# Designing a minibinder against ribonuclease P protein

The target is the ribonuclease P protein component from Eubacteriales.

Target sequence: MKFTTSLKKNHEFKRVYTRGKSVASSHVVLYCLKNGYNANRLGITVGSKVGNAVIRNRVRRRLKEIYRISEDMFSKGWDLVLVSRVRAGEADFKEIRSDFLQVAAKLGLVKQPGLKKEC

Starting binder, 65 residues: DEEEEVKILLETAESILSELDAEDREFAEDYYERVIRSLREMGGEAAERAAQIFTEAYAEWLRSQ

Here is the predicted structure of the unmutated complex.
Amino acid sequence: MKFTTSLKKNHEFKRVYTRGKSVASSHVVLYCLKNGYNANRLGITVGSKVGNAVIRNRVRRRLKEIYRISEDMFSKGWDLVLVSRVRAGEADFKEIRSDFLQVAAKLGLVKQPGLKKEC
Amino acid sequence: DEEEEVKILLETAESILSELDAEDREFAEDYYERVIRSLREMGGEAAERAAQIFTEAYAEWLRSQ
């Protein structure tokens, strides 16, 4: 990743859940919180109902990869948490990616020249 | 559409709770109260059922610590 590191500490996740904004889709929920840095931080939550450890690790890797290939589209300065919905455990990669991009756009996280002018 | 929003909130709350452990007890209590408040603000039968389901999930989480 170019400008994104992992959220590592539990209090970083908790702050995003408490103070952040979110948008949900069929496969993922995306939380975001402005962080004051010139960088992003990404956390991934895959709950126990998604599946066994093998399934959960696969979903986690797919969510991380979906973000990684899309990183250049994102504005900087955000703490992000992706929460997997249960149905993501059996979904195709492209279905999850489509949902992710939709929720990111709804949160205003995708760079656009006009977005900065309007906000 | 409110029923779908309730379902998503409940599922998300259960997912987040399932990642917490004993070190997170204070946050888990605060988070539980926030989720219950949100569900009650949505209102309706679906939200009340979801609040009861999450209360039971939280009680089970406490026992498992």

All structures and binding effects described here are predicted by computation, and none has been measured.

1. Two substitutions in the binder's first helix, S to A at position 15 and S to D at position 18, are together predicted to stabilize the complex. D18 keeps the serine's hydrogen bond to the backbone of target S48 and adds further hydrogen bonding to that residue. A15, like the serine before it, only grazes target T45, G47 and V83. Elsewhere, binder I8 gains contact with target R85, while binder E19 loses its salt bridge to target R60. Neither substitution can be credited alone, and both enter the baseline, the best design so far.

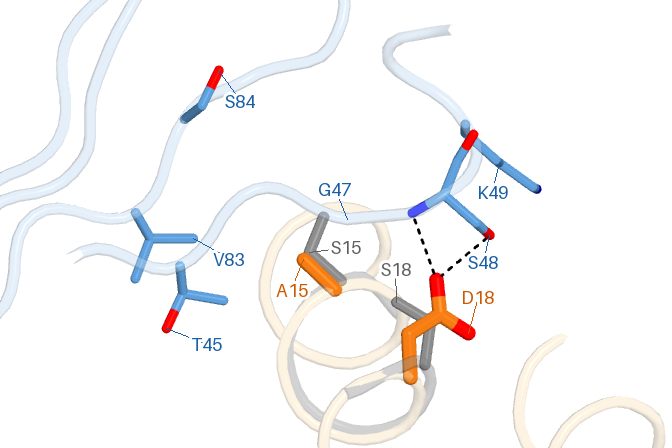
S to A at position 15 and S to D at position 18, with old side chains in gray, new ones in orange and target residues, including T45, G47, S48 and V83, in blue. Dashes in these pictures mark polar contacts in a single prediction; the text follows the consensus of the predictions, so the two can differ.

2. E to Q at position 11 is expected to reduce affinity. The glutamate, in the first helix, forms a salt bridge with target R85, lies against R85 and V86, and hydrogen bonds to the V86 backbone. Glutamine retains only hydrogen bonding to R85. Since the two side chains are nearly the same shape, the negative charge is probably what matters. The baseline keeps E11.

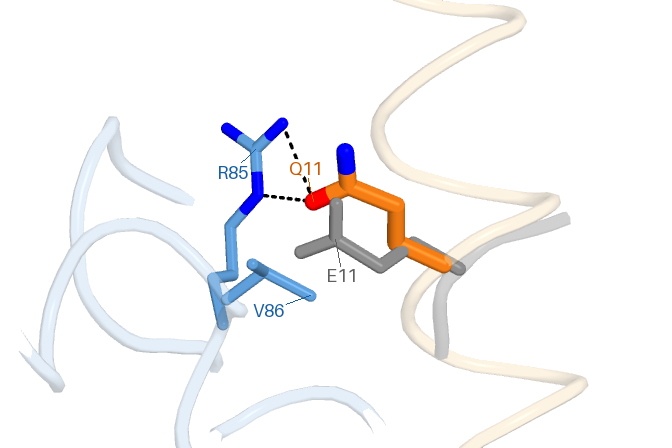
E to Q at position 11, beside target R85 and V86.

3. With E to M at position 19 and F to Q at position 27, predicted affinity falls sharply. In the baseline, E19 rests against target T45, and F27, in the second helix, against target K14 and Y17. The variant cannot be placed reliably on the target, so there are no new contacts to read. Losing the aromatic ring is a plausible cause, but the two effects cannot be separated. Both substitutions are dropped.

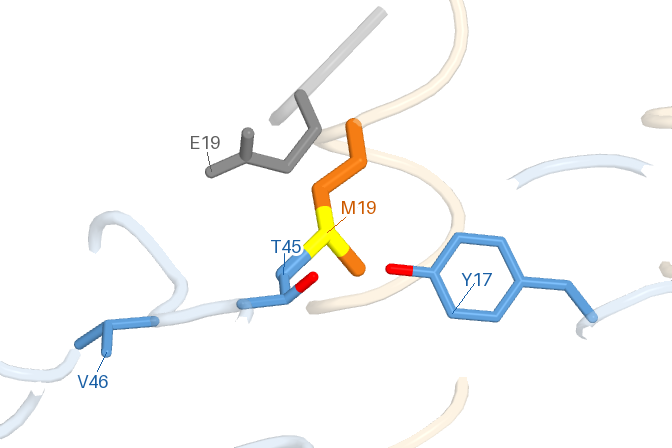
E to M at position 19, near target Y17, T45 and V46.

4. E to Q at position 19, on its own, is expected to enhance affinity. Where glutamate simply lay against target T45, glutamine hydrogen bonds to T45 and Y17 and nestles against F13 and Y17. An amide can donate hydrogen bonds as well as accept them, and is easier to bury than a charge, which may suit this aromatic and hydroxyl-bearing patch. Binder E14 also settles against target K49. Q19 joins the baseline.

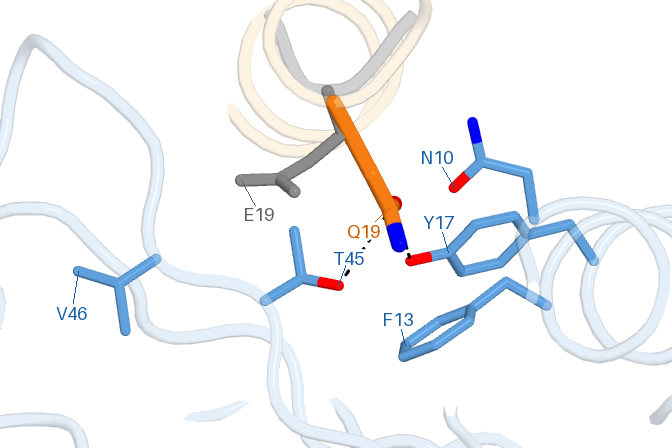
E to Q at position 19, among target F13, Y17 and T45.

5. The next variant, I to V at position 16, ranks worse. Both side chains reach from the first helix to target Y17, so the contacts show no clear loss. Valine is a methylene smaller and less favorable in a helix, and either property could account for the result. Isoleucine stays.

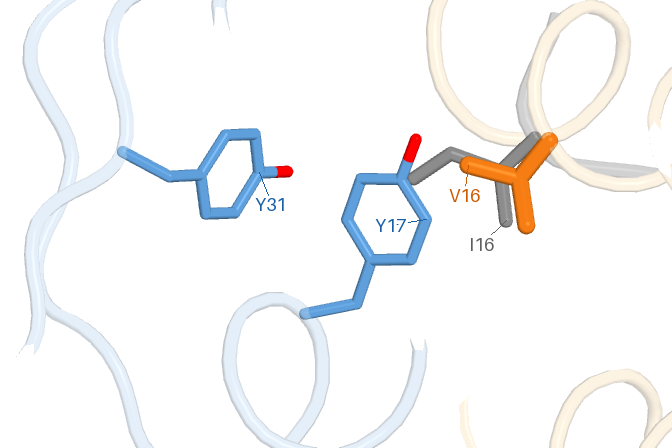
I to V at position 16, next to target Y17 and Y31.

6. Combining Q to E at position 19 with F to D at position 27 is predicted to destabilize the complex severely, and no dependable binding mode emerges. The pair undoes step 4, giving up the amide that bonds to target Y17 and T45, and replaces the ring lying against target K14 with a short carboxylate. Earlier designs docked with E19, which casts suspicion on D27, though it is not tested alone. The baseline is unchanged.

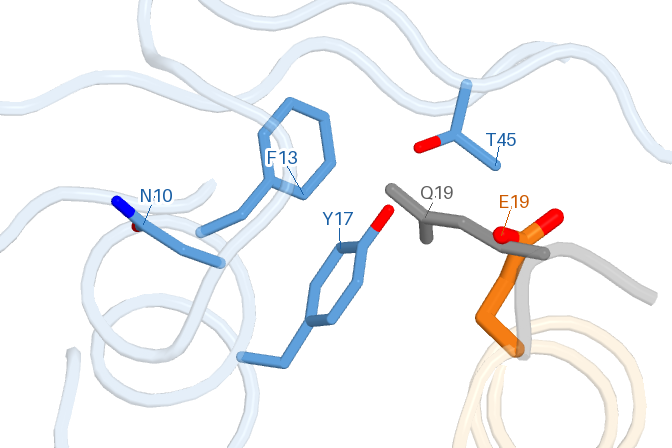
Q to E at position 19, with target F13, Y17 and T45.

7. A to R at position 15, together with L to Y at position 20, is expected to hurt badly. A15 sits just within reach of target T45, G47 and V83, and L20, in the loop after the first helix, brushes target K14. Both replacements are larger, and the model no longer finds a convincing placement. Crowding at either site is possible, since a light contact need not mean spare room. Neither is kept.

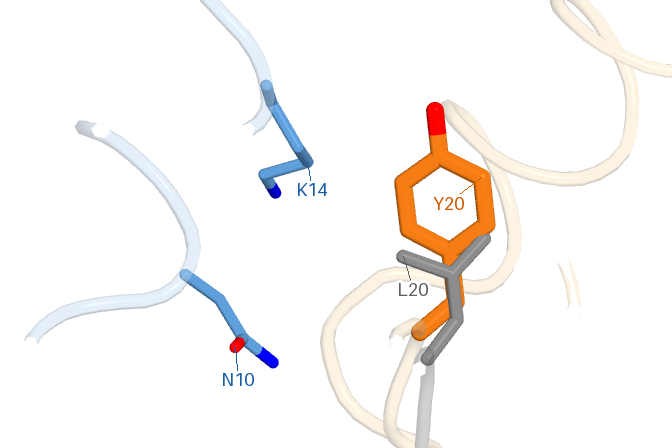
L to Y at position 20, overlaid on the earlier design's pose near target N10 and K14.

8. Predicted affinity rises with L to M at position 20. Methionine makes firm contact with target K14, which leucine only skimmed. Its flexible, unbranched chain can probably follow the hydrocarbon stem of the lysine more closely than a branched side chain or a rigid ring. Binder I16 also picks up target Y31, and binder F27 regains contact with target Y17. M20 is carried forward.

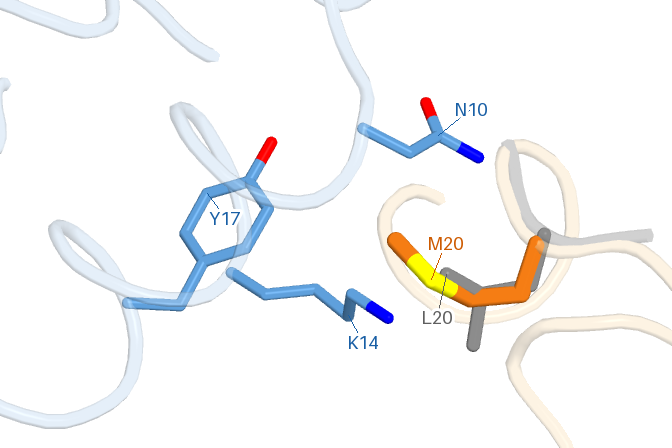
L to M at position 20, beside target N10, K14 and Y17.

9. L to V at position 9 and V to T at position 35 are jointly expected to help. These positions, in the first and second helices, make no persistent contact with the target before or after, so the contacts do not explain the gain. An adjustment within the binder's own fold is conceivable. Both go into the baseline, with their separate contributions unknown.

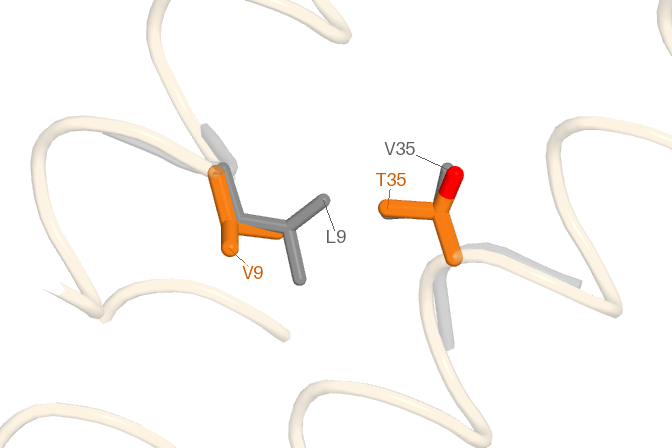
L to V at position 9 and V to T at position 35, with no target residue close enough to draw.

10. F to L at position 27 ranks much worse. Phenylalanine lies against target K14 and Y17, whereas the leucine variant has no trustworthy docked structure. Here position 27 changes alone, and hydrophobicity is evidently not enough. The site probably needs the reach and flat face of the ring, which would also fit steps 3 and 6. F27 remains.

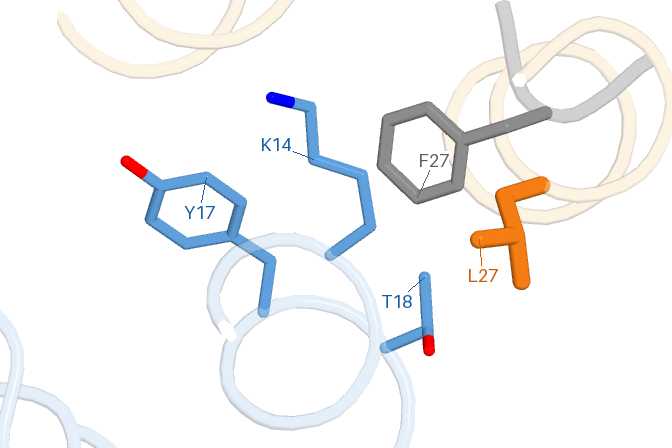
F to L at position 27, facing target K14, Y17 and T18.

11. Pairing K to A at position 7 with E to P at position 45 is predicted to destabilize the complex greatly. Alanine removes a positive charge near target R87, which looks favorable on paper, and only brushes target R85. Binder Q19 even gains packing against target T45. Position 45 stays off the interface, but proline may disrupt the third helix, where it sits. The contacts do not account for the loss, and the pair is discarded.

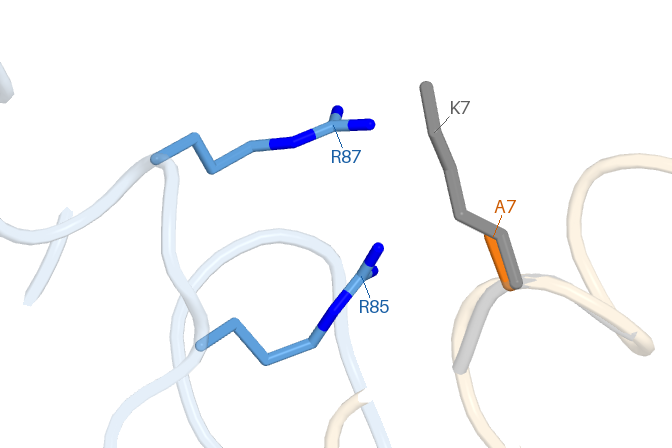
K to A at position 7, near target R85 and R87.

12. E to Q at position 23 is expected to reduce affinity substantially. This loop glutamate has only a glancing contact with target K14, and glutamine has no lasting contact at all. The interface shifts as well: binder Q19 loses target F13 and its hydrogen bond to Y17, and binder E14 loses its packing against target K49. New contacts from binder Q19, M20 and F27, to target T45, N10 and T18 respectively, apparently do not compensate. The charge may help position the loop, and E23 is retained.

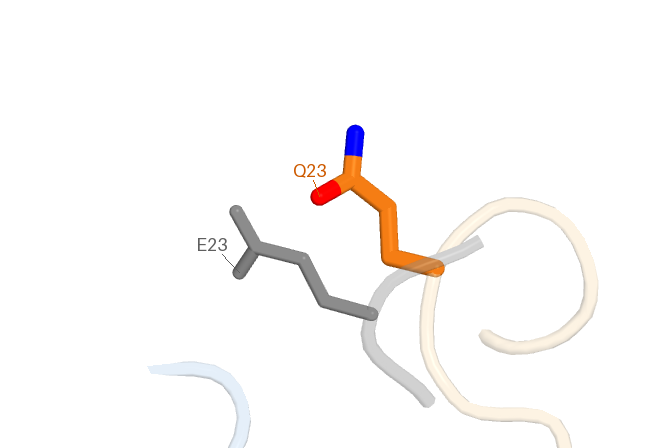
E to Q at position 23, with no target residue near enough to be shown.

13. S to A at position 64 leaves predicted affinity essentially unchanged. Neither residue, at the end of the third helix, engages the target. Binder K7 moves away from target R87 and binder I16 loses target Y31, so modelled contacts can come and go with little net effect. The baseline keeps S64.

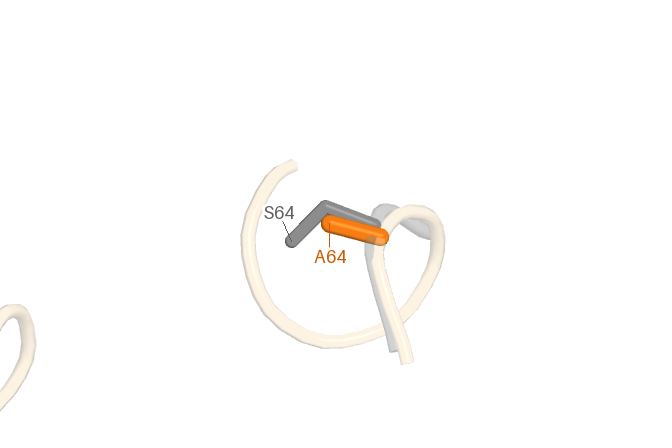
S to A at position 64, with no target residue in drawing range.

14. Predicted affinity drops steeply with K to A at position 7 and Q to M at position 19. A7 again just reaches target R85. Methionine rests against target T45 but loses F13, and it cannot reproduce the amide's hydrogen bonds to Y17 and T45. That is the likelier explanation, although A7 also appears in step 11 and may share the blame. Neither substitution is adopted.

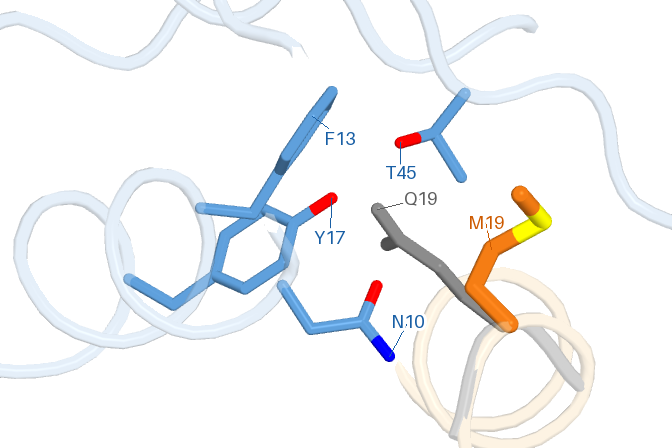
Q to M at position 19, among target F13, Y17 and T45.

15. E to R at position 11 is expected to hurt severely, leaving no credible model of the complex. The salt bridge to target R85 and the hydrogen bond to the V86 backbone both use the glutamate, and arginine would bring a positive charge up against target R85 and R87. With step 2, this suggests an order of acidic over neutral over basic. E11 stays in place.

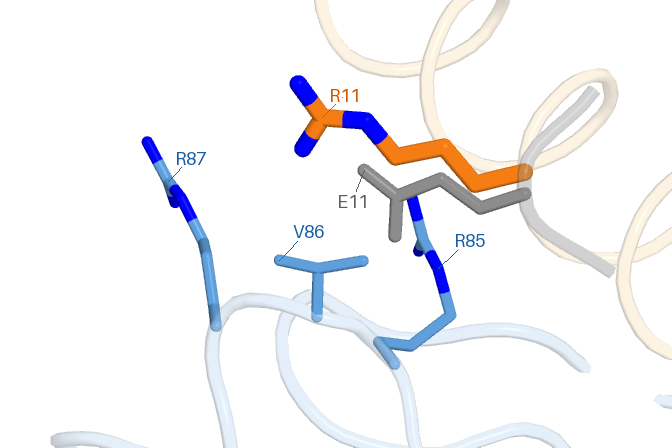
E to R at position 11, with target R85, V86 and R87.

16. The variant with I to Q at position 16 ranks far worse. Isoleucine contacts the target's Y17 and Y31, and with glutamine the binder's position becomes uncertain. Unlike position 19, this site appears to want nonpolar bulk against the tyrosine rings, consistent with the milder penalty for valine. The baseline holds on to I16.

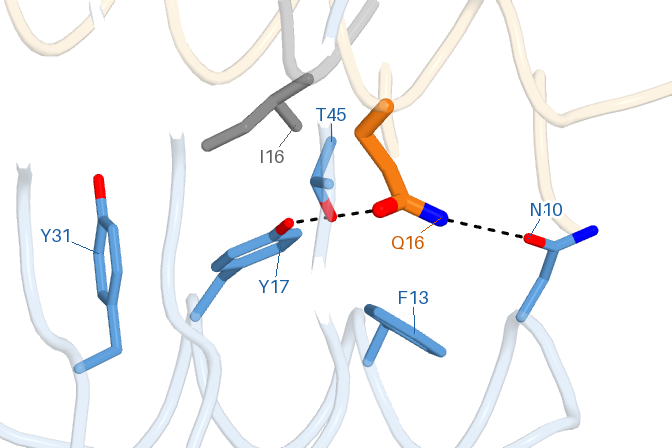
I to Q at position 16, near target F13, Y17 and Y31.

17. D to K at position 18 and D to Q at position 24 are together predicted to destabilize the complex markedly. D18 hydrogen bonds to target S48, while D24, in the loop, hydrogen bonds to target N10 and forms a close salt bridge with K14. The variant does not dock convincingly. Removing two acids and adding a lysine probably suits this basic surface poorly, though the individual costs are unknown. Both aspartates are kept.

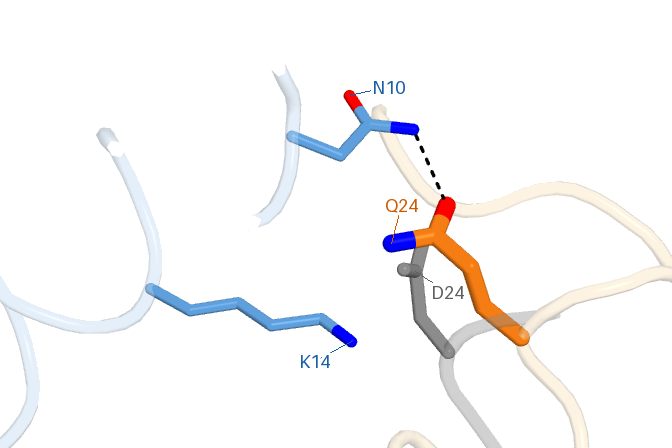
D to Q at position 24, beside target N10 and K14.

18. With E to K at position 14 and F to W at position 27, a large fall in affinity is expected. Binder E14 pairs with target K49, so lysine would turn attraction into repulsion. Tryptophan is aromatic but may be too large for the place F27 occupies against target K14 and Y17. No reliable complex is obtained, and either substitution could be responsible. The baseline stands.

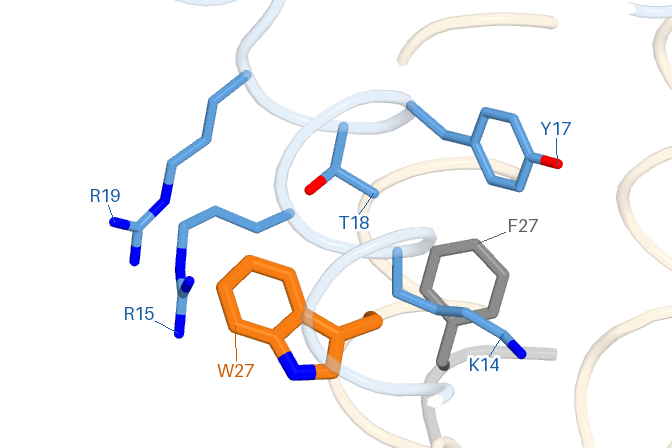
F to W at position 27, with target K14, Y17 and T18.

The best design overall is the one from step 9, carrying V9, A15, D18, Q19, M20 and T35. It ranks far better than the starting binder, and its interface is predicted with confidence.

Final binder: DEEEEVKIVLETAEAILDQMDAEDREFAEDYYERTIRSLREMGGEAAERAAQIFTEAYAEWLRSQ

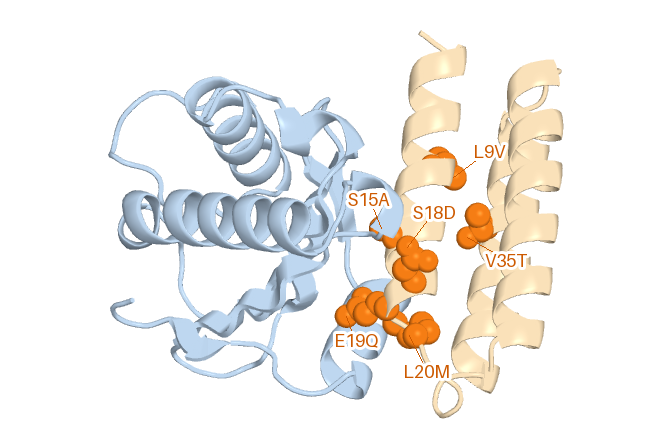
The whole final complex, with the target in pale blue, the binder in pale orange and side chains that differ from the start as orange spheres.

The predictions favor a binder that meets this target's basic residues with acids. Binder E11, against target R85 and the V86 backbone, has the clearest support. In the final model, binder E4 also pairs with target R85, binder E14 with target K49, and binder D24 with target K14, while binder D18 hydrogen bonds to target S48. Binder E23 is favored too, despite its slight contact.

Between these charges, the predictions favor closely fitted side chains: isoleucine at binder position 16 against target Y17 and Y31, methionine at 20 along target K14, and phenylalanine at 27 against target K14 and Y17. Position 19 does best with a neutral amide that can hydrogen bond to target Y17 and T45. Binder I8 and T12, never varied, extend the contact over target A24, R85 and Y31.

The substitutions to avoid, on these predictions, are those that neutralize or reverse E11, neutralize E23, make position 16 smaller or polar, or exchange the ring at 27 for leucine. Bulk at 15 or 20, lysine at 14 or 18, methionine at 19, proline in the third helix and loss of K7 or D24 also look risky, although each is seen only in combination.